Student: What are the two sequences?

Tutor: The target is a DUF2764 domain-containing protein from Marispirochaeta, possibly a single domain of it: MYYYIVATLPFLSFSGTTETDVQGFLAFVRSMLPEKDFQVLDSVFRGEASSHPFVARTRVFSSEFDRELARYRAQGMGRDPNQYAQASDARIGEKARQCVAMENPLEAETEVMRFTWEFLDGLEAGHFFDLERLVIHLLKLMLLERKNKLTEERGTARYTESYQNITKPLEDAEIGI

The starting design is a 77-residue minibinder: MSEKMRKLDKKVFDKALELIRSGKAKGKSLKEVAKEAAKEVLEELKNDPEFSEDDRKGFAYLMNSPYLDFIAQELKQ

The predicted pose of the binder on its target:
């Protein structure tokens, strides 16, 4: 069944257009997946705890990146950076340093999102027609909805405000990216 | 760290301390205090010519990120 689901998914691009539909994706896969598998996706969407090992891997990345961001923010405030553990992958720390150094807060947040997208892209290797591929797709959709909110507020506020008011699922959920 | 971001971080931290010292934080978690402080700072930025509308929008998104956890952690110190 996963082959049919994955084969019908739209291609997603970080730099692509703004139309995303997280709720539509979840409704589509709910009708096609065993309840156990859907509950994994639902827990990711709601930001709830999950025992699924692949979800845990994605959360380790987010936790490490968040700690490195905090580390460099503390340093910039003249406070103790060492209370925040360094990431196991030095690339995470270097990206966090770069993001914190950016003068424009909107550009900094966009770069945080871009690095997260690159991580998700890398995870697709070896996950073609499985639940993990759907988890990646969901996380990418959630990231694009967040990014579209930032970008559309800059350029097309009228449409963006109407859409955001209707589909505020991301404001109530903790994004585990 | 950029000077603009450093100023924001300090404004939020100082506002949170003010809420705690004034007793307005009674019964609230440190993350809730950080969120309230960030909201108050964002409102103040509307009248600060150093911070553009884009700056304010970027900062508003911090309330949907681990930034509040960072501020809460610093308040424990």
């Amino acid at each position: 069944m996963y082959y049919y689901i994955v084969a019908t998914l739209p291609f997603l691009s970080f730099s692509g257009t703004t139309e995303t539909d997280v709720q539509g994706f979840l409704a589509f896969v709910r009708s096609m997946l065993p309840e156990k598998d859907f509950q994994v996706l639902d827990s990711v969407f709601r930001g709830e705890a999950s025992s699924h090992p692949f979800v845990a891997r994605t959360r380790v990345f987010s936790s490490e990146f968040d700690r490195e961001l905090a580390r460099y923010r503390a340093q910039g405030m003249g406070r103790d950076p060492n209370q925040y553990a360094q990431a196991s992958d030095a690339r995470i720390g270097e990206k966090a340093r770069q993001c914190v150094a950016m003068e424009n807060p909107l550009e900094a947040e966009t770069e945080v999102m871009r690095f997260t997208w690159e991580f998700l892209d890398g995870l697709e290797a070896g996950h073609f027609f499985d639940l993990e591929r759907l988890v990646i797709h969901l996380l990418k959709l959630m990231l694009l909805e967040r990014k579209n909110k930032l970008t559309e507020e800059r350029g097309t506020a009228r449409y963006t405000e109407s859409y955001q008011n209707i589909t505020k699922p991301l404001e109530d959920a903790e994004i585990g990216i | 760290m950029s000077e603009k971001m450093r100023k924001l971080d300090k404004k939020v931290f100082d506002k949170a301390l003010e809420l705690i010292r004034s007793g307005k934080a009674k019964g609230k978690s440190l993350k809730e205090v950080a969120k309230e402080a960030a909201k108050e700072v964002l409102e103040e930025l509307k009248n600060d010519p150093e911070f553009s509308e884009d700056d304010r929008k970027g900062f508003a998104y911090l309330m949907n990120s681990p930034y509040l956890d960072f501020i809460a952690q610093e308040l424990k110190q």

Student: Where does the binder sit?

Tutor: On a mostly helical surface, including the target's stretch from Asp66 to Tyr84, the region around Pro105 and Leu106, and the helix bearing Leu150. The binder faces it with its N-terminus and helices 1, 3 and 4. All structures and outcomes here are computed, not measured, so real binding may differ.

Student: What does the first trial, p.Glu74Ala, do?

Tutor: Binder Glu74, in helix 4, forms a salt bridge and a backbone hydrogen bond with target Arg79, and hydrogen bonds to target Gln83 and Tyr84. With alanine, predicted binding is much weaker, and no reliable placement of the binder emerges. A methyl group offers neither charge nor hydrogen bonding, so this polar cluster probably loses its anchor. The starting design stays.

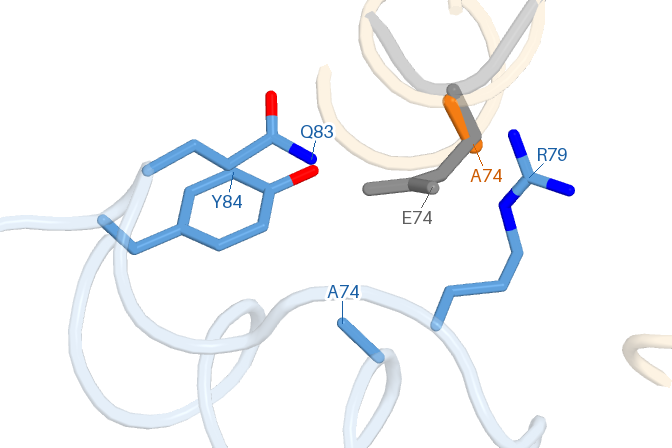
Binder p.Glu74Ala, overlaid on the earlier pose near target Arg79, Gln83 and Tyr84, with the old side chain gray, the new one orange and target residues blue. Only one of the repeated predictions is pictured each time, with dashes for its possible hydrogen bonds; the text counts only contacts that most of the models share.

Student: What about p.Asp54Glu?

Tutor: Binder Asp54, in helix 3, rests against target Leu106. The variant is a better predicted binder and becomes the best design so far. Glu54 still meets Leu106, with the binder slightly repositioned. An extra methylene may let it lie along the leucine while keeping its charge clear, though the contacts alone don't explain the gain.

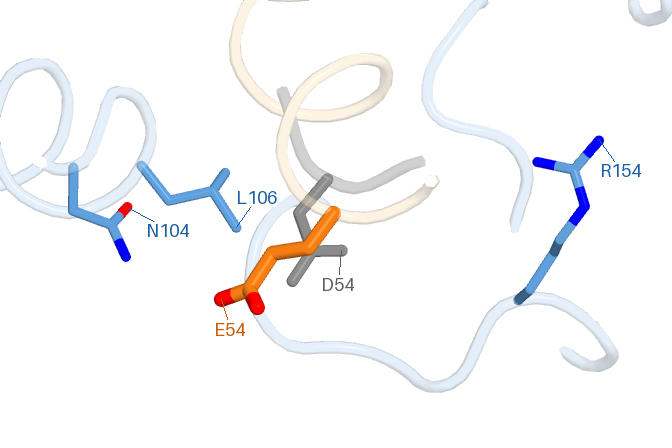
Binder p.Asp54Glu with target Asn104, Leu106 and Arg154.

Student: And p.Glu74Ala again, now with Glu54 present?

Tutor: Binder Glu74 keeps its bonds to target Arg79, Gln83 and Tyr84 here, and also leans on Arg79 and Tyr84. The variant comes out far behind in the prediction, again without a dependable pose. Glu54 apparently cannot compensate, so Glu74 stays.

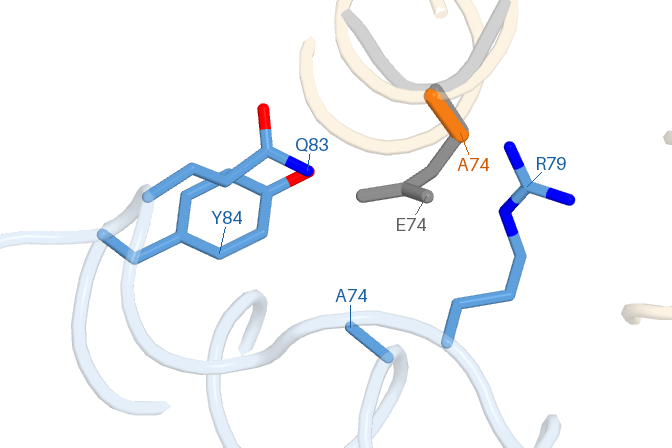
Binder p.Glu74Ala, overlaid on the earlier pose near target Arg79, Gln83 and Tyr84.

Student: How does p.Ser65Pro fare?

Tutor: Binder Ser65, at the start of helix 4, has no consistent contact with the target. The mutation is predicted to strengthen binding greatly and is carried forward. Pro65 has no lasting contact either, but the binder settles a little differently. Proline restricts the backbone and often suits a helix's first turn, so it may help position helix 4.

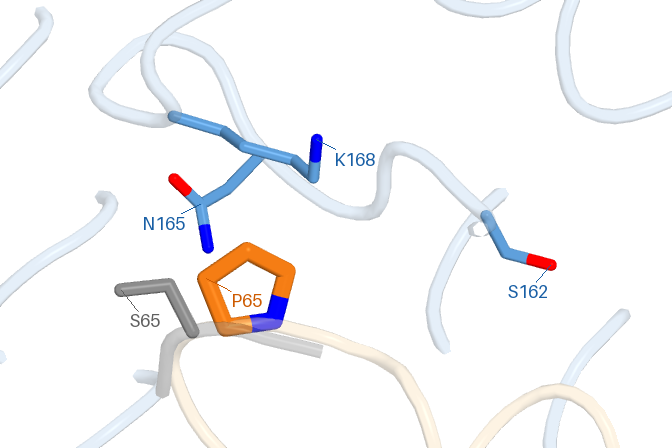
Binder p.Ser65Pro with target Ser162, Asn165 and Lys168.

Student: What happens with p.Ser2Thr?

Tutor: Binder Ser2, in the N-terminal loop, makes a backbone-to-backbone hydrogen bond with target Val100, bonds to the backbone of target Met102 and touches target Glu103. Predicted binding is essentially unchanged, so serine stays. Thr2 keeps the Met102 bond and lies against Met102 and Glu103. The binder moves a little, losing the Val100 bond and a contact between its Met1 and target Arg73. The shared hydroxyl probably makes the two residues interchangeable.

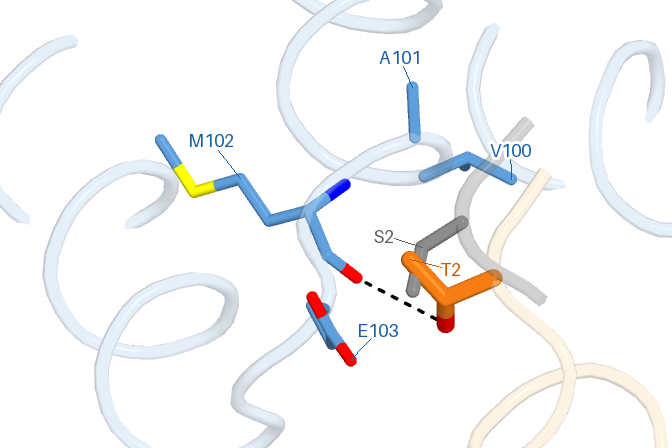
Binder p.Ser2Thr with target Val100, Ala101, Met102 and Glu103.

Student: And p.Leu42Met?

Tutor: Binder Leu42, in helix 2, makes no regular contact with the target. Methionine comes out ahead in the prediction and joins the best design so far. It also stays off the target, while binder Lys10 gains contact with target Met77 and binder Gln77 loses a hydrogen bond to target Gln83. The effect seems indirect, perhaps from a flexible hydrophobic chain adjusting how the binder's helices fit together.

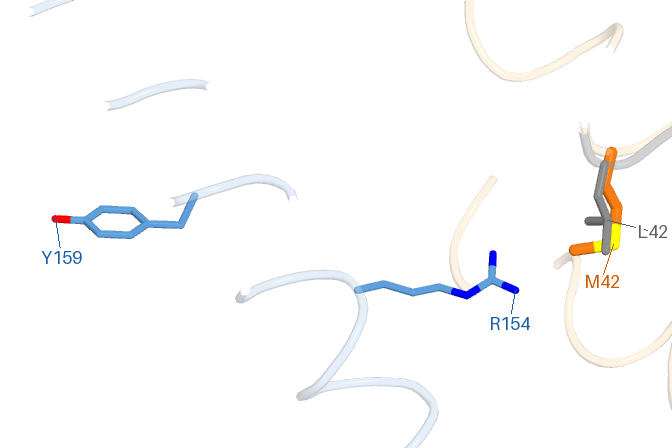
Binder p.Leu42Met with target Arg154 and Tyr159.

Student: What does p.Phe13Trp do?

Tutor: Binder Phe13, in helix 1, lies against target Met77 and Arg79. Tryptophan makes a poorer predicted binder and is dropped. It keeps both partners, but binder Ser2 loses its bond to target Val100, and binder Met5 leaves target Val100 and Ala108. The larger ring may nudge the start of helix 1 away.

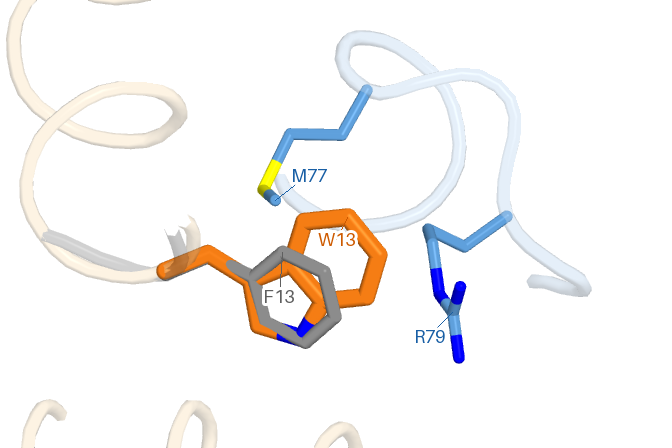
Binder p.Phe13Trp near target Met77 and Arg79, with the old binder overlaid on the new pose.

Student: And p.Phe13Leu, at that same contact with target Met77 and Arg79?

Tutor: It is predicted to be tolerated, with no real gain, so Phe13 stays. Leu13 keeps Arg79 but loses Met77, and with a small repositioning binder Gln77 regains its bond to target Gln83. An aromatic ring seems unnecessary here.

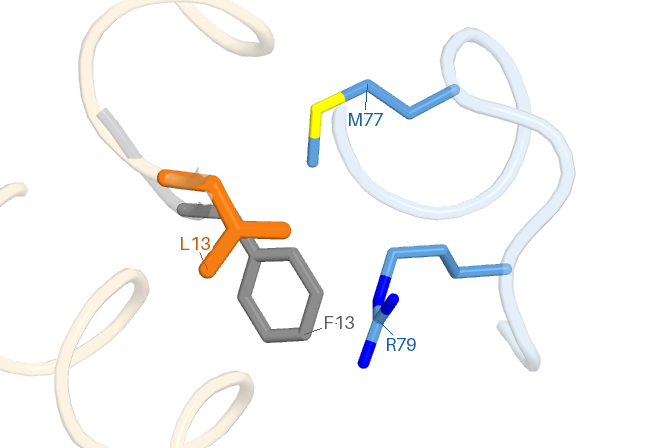
Binder p.Phe13Leu with target Met77 and Arg79.

Student: What about p.Met42Asp?

Tutor: Binder Met42 has no persistent partner on the target. Aspartate is predicted to be very damaging, so methionine remains. Asp42 finds no partner either, yet the binder moves: its Met5, Lys10 and Glu54 lose target Val100, Met77 and Leu106 respectively, although its Gln77 bonds to target Gln83. Since leucine and methionine both do better, the binder's fold probably needs a hydrophobic residue here.

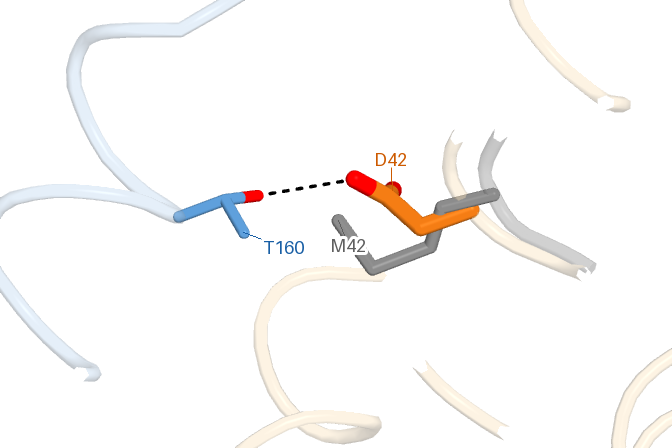
Binder p.Met42Asp near target Thr160, with the old binder overlaid on the new pose.

Student: How does p.Glu74Asp turn out?

Tutor: Binder Glu74 still pairs with target Arg79 and hydrogen bonds to target Gln83 and Tyr84. Predicted binding is far weaker with aspartate, which is not kept. The binder adopts another pose, where Asp74 has no stable target contact. Taken with alanine, this suggests charge alone is insufficient: the carboxylate also needs glutamate's reach.

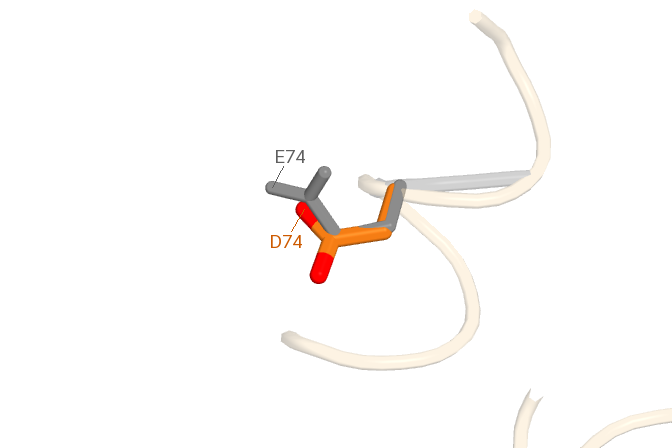
Binder p.Glu74Asp, with the old binder overlaid on the new pose and no target residue near enough to draw.

Student: And p.Lys57Phe?

Tutor: Binder Lys57, in helix 3, only grazes target Leu106, Leu150, Thr151, Arg154 and Gly155. The variant is a much poorer predicted binder, so lysine stays. Phe57 presses against target Leu106, Glu153 and Arg154. As the binder moves, its Glu54 gains a salt bridge with target Arg158, and its Tyr61 trades target Arg73 for Leu150 and Glu153. Binder Lys10 and Asp55 lose target Met77 and Pro105. The rigid ring may win local contacts at the expense of the overall fit.

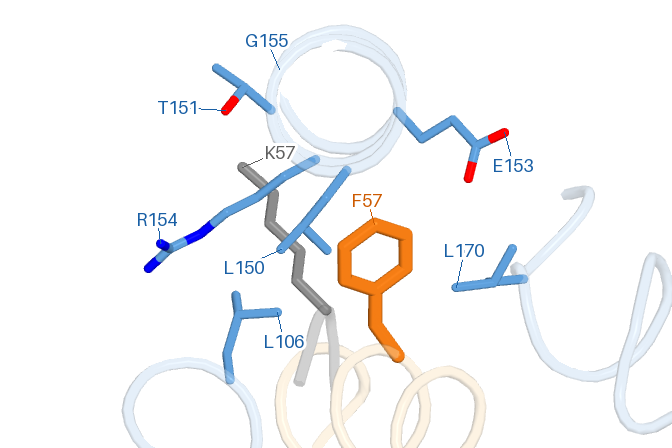
Binder p.Lys57Phe with target Leu106, Leu150, Glu153 and Arg154 among the surrounding residues.

Student: What does p.Ala60Val do?

Tutor: Binder Ala60, also in helix 3, just brushes target Leu150. Valine is predicted to weaken binding sharply and is discarded. With the binder displaced, Val60 meets target Ile166, Pro169 and Leu170, and binder Tyr61 gains target Met113, Arg146 and Leu150. Meanwhile binder Met5 loses target Pro105 and Ala108, and binder Lys10 loses target Met77. Added bulk may pull helix 1 off its site; valine also favors helices less than alanine does.

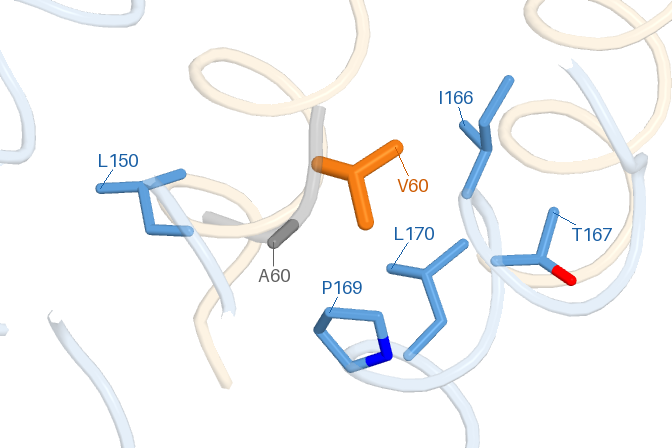
Binder p.Ala60Val with target Leu150, Ile166, Thr167, Pro169 and Leu170.

Student: What about p.Met1Glu?

Tutor: Binder Met1 rests on target Gly76 and Val100. The variant comes out about level in the prediction, and Met1 stays. Glu1 only skims target Ala101 and Glu103, and binder Ser2 and Met5 lose their contacts with target Val100. That patch seems to contribute little.

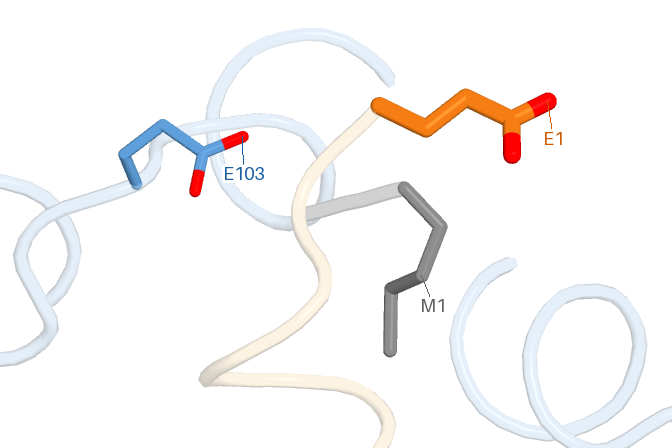
Binder p.Met1Glu near target Glu103, with the old binder overlaid on the new pose.

Student: And p.Phe70Val?

Tutor: Binder Phe70, in helix 4, nestles among target Ala70, Arg73, Ala74, Met77 and Tyr84. Valine falls far behind in the prediction and is not adopted. It keeps those partners except Arg73, and the binder moves. Binder Met5 and Leu62 now meet target Arg73, and binder Phe59 meets target Pro105, but binder Met5 loses target Pro105 and Ala108, and binder Arg6 loses contact with target Gly76. Valine is probably too small to fill this largely nonpolar hollow.

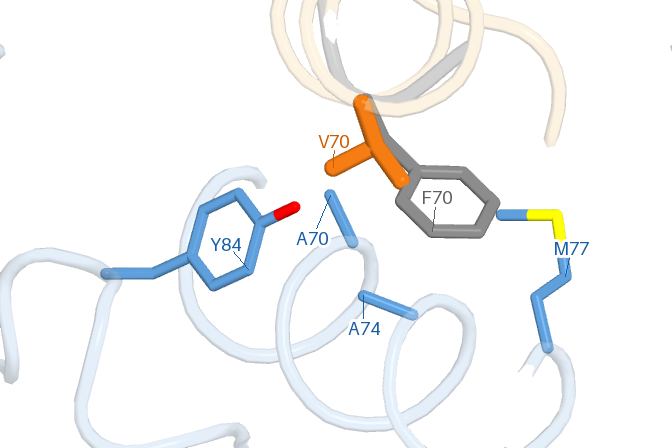
Binder p.Phe70Val near target Ala70, Ala74, Met77 and Tyr84, with the old binder overlaid on the new pose.

Student: How does p.Phe13Tyr fare?

Tutor: Binder Phe13 still contacts target Met77 and Arg79. Predicted binding hardly changes, so phenylalanine stays. Tyr13 keeps both partners and adds a hydrogen bond to Arg79, while binder Ser2 loses its bond to target Val100. The new bond may merely replace one to water.

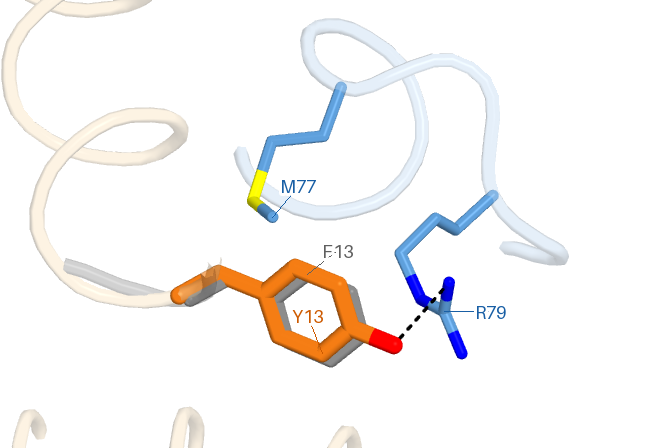
Binder p.Phe13Tyr with target Met77 and Arg79.

Student: Which design is best overall?

Tutor: The one carrying p.Leu42Met, p.Asp54Glu and p.Ser65Pro, a far better predicted binder than the start: MSEKMRKLDKKVFDKALELIRSGKAKGKSLKEVAKEAAKEVMEELKNDPEFSEEDRKGFAYLMNPPYLDFIAQELKQ

Its interface is modelled with confidence, and includes hydrogen bonds from binder Glu54 to target Asn104 and from binder Asn64 to target Glu109.

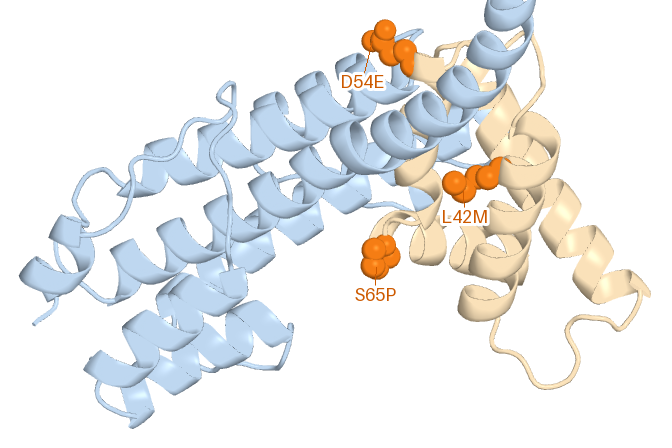
The final complex, with the target pale blue, the binder pale orange and side chains that differ from the start as orange spheres.

Student: So what does this target want from a binder?

Tutor: The predictions favor glutamate at binder position 74, reaching target Arg79, Gln83 and Tyr84, and a large hydrophobic side chain like phenylalanine at 70, beside target Arg73 and Met77. They favor glutamate at 54 against target Leu106, with proline at 65 and methionine at 42 apparently helping indirectly. Binder position 13 accepts phenylalanine, tyrosine or leucine, and positions 1 and 2 tolerate the changes tried. The predictions argue against shortening 70 or 74, aspartate at 42, tryptophan at 13, and added bulk at 57 or 60, where new contacts come with losses elsewhere.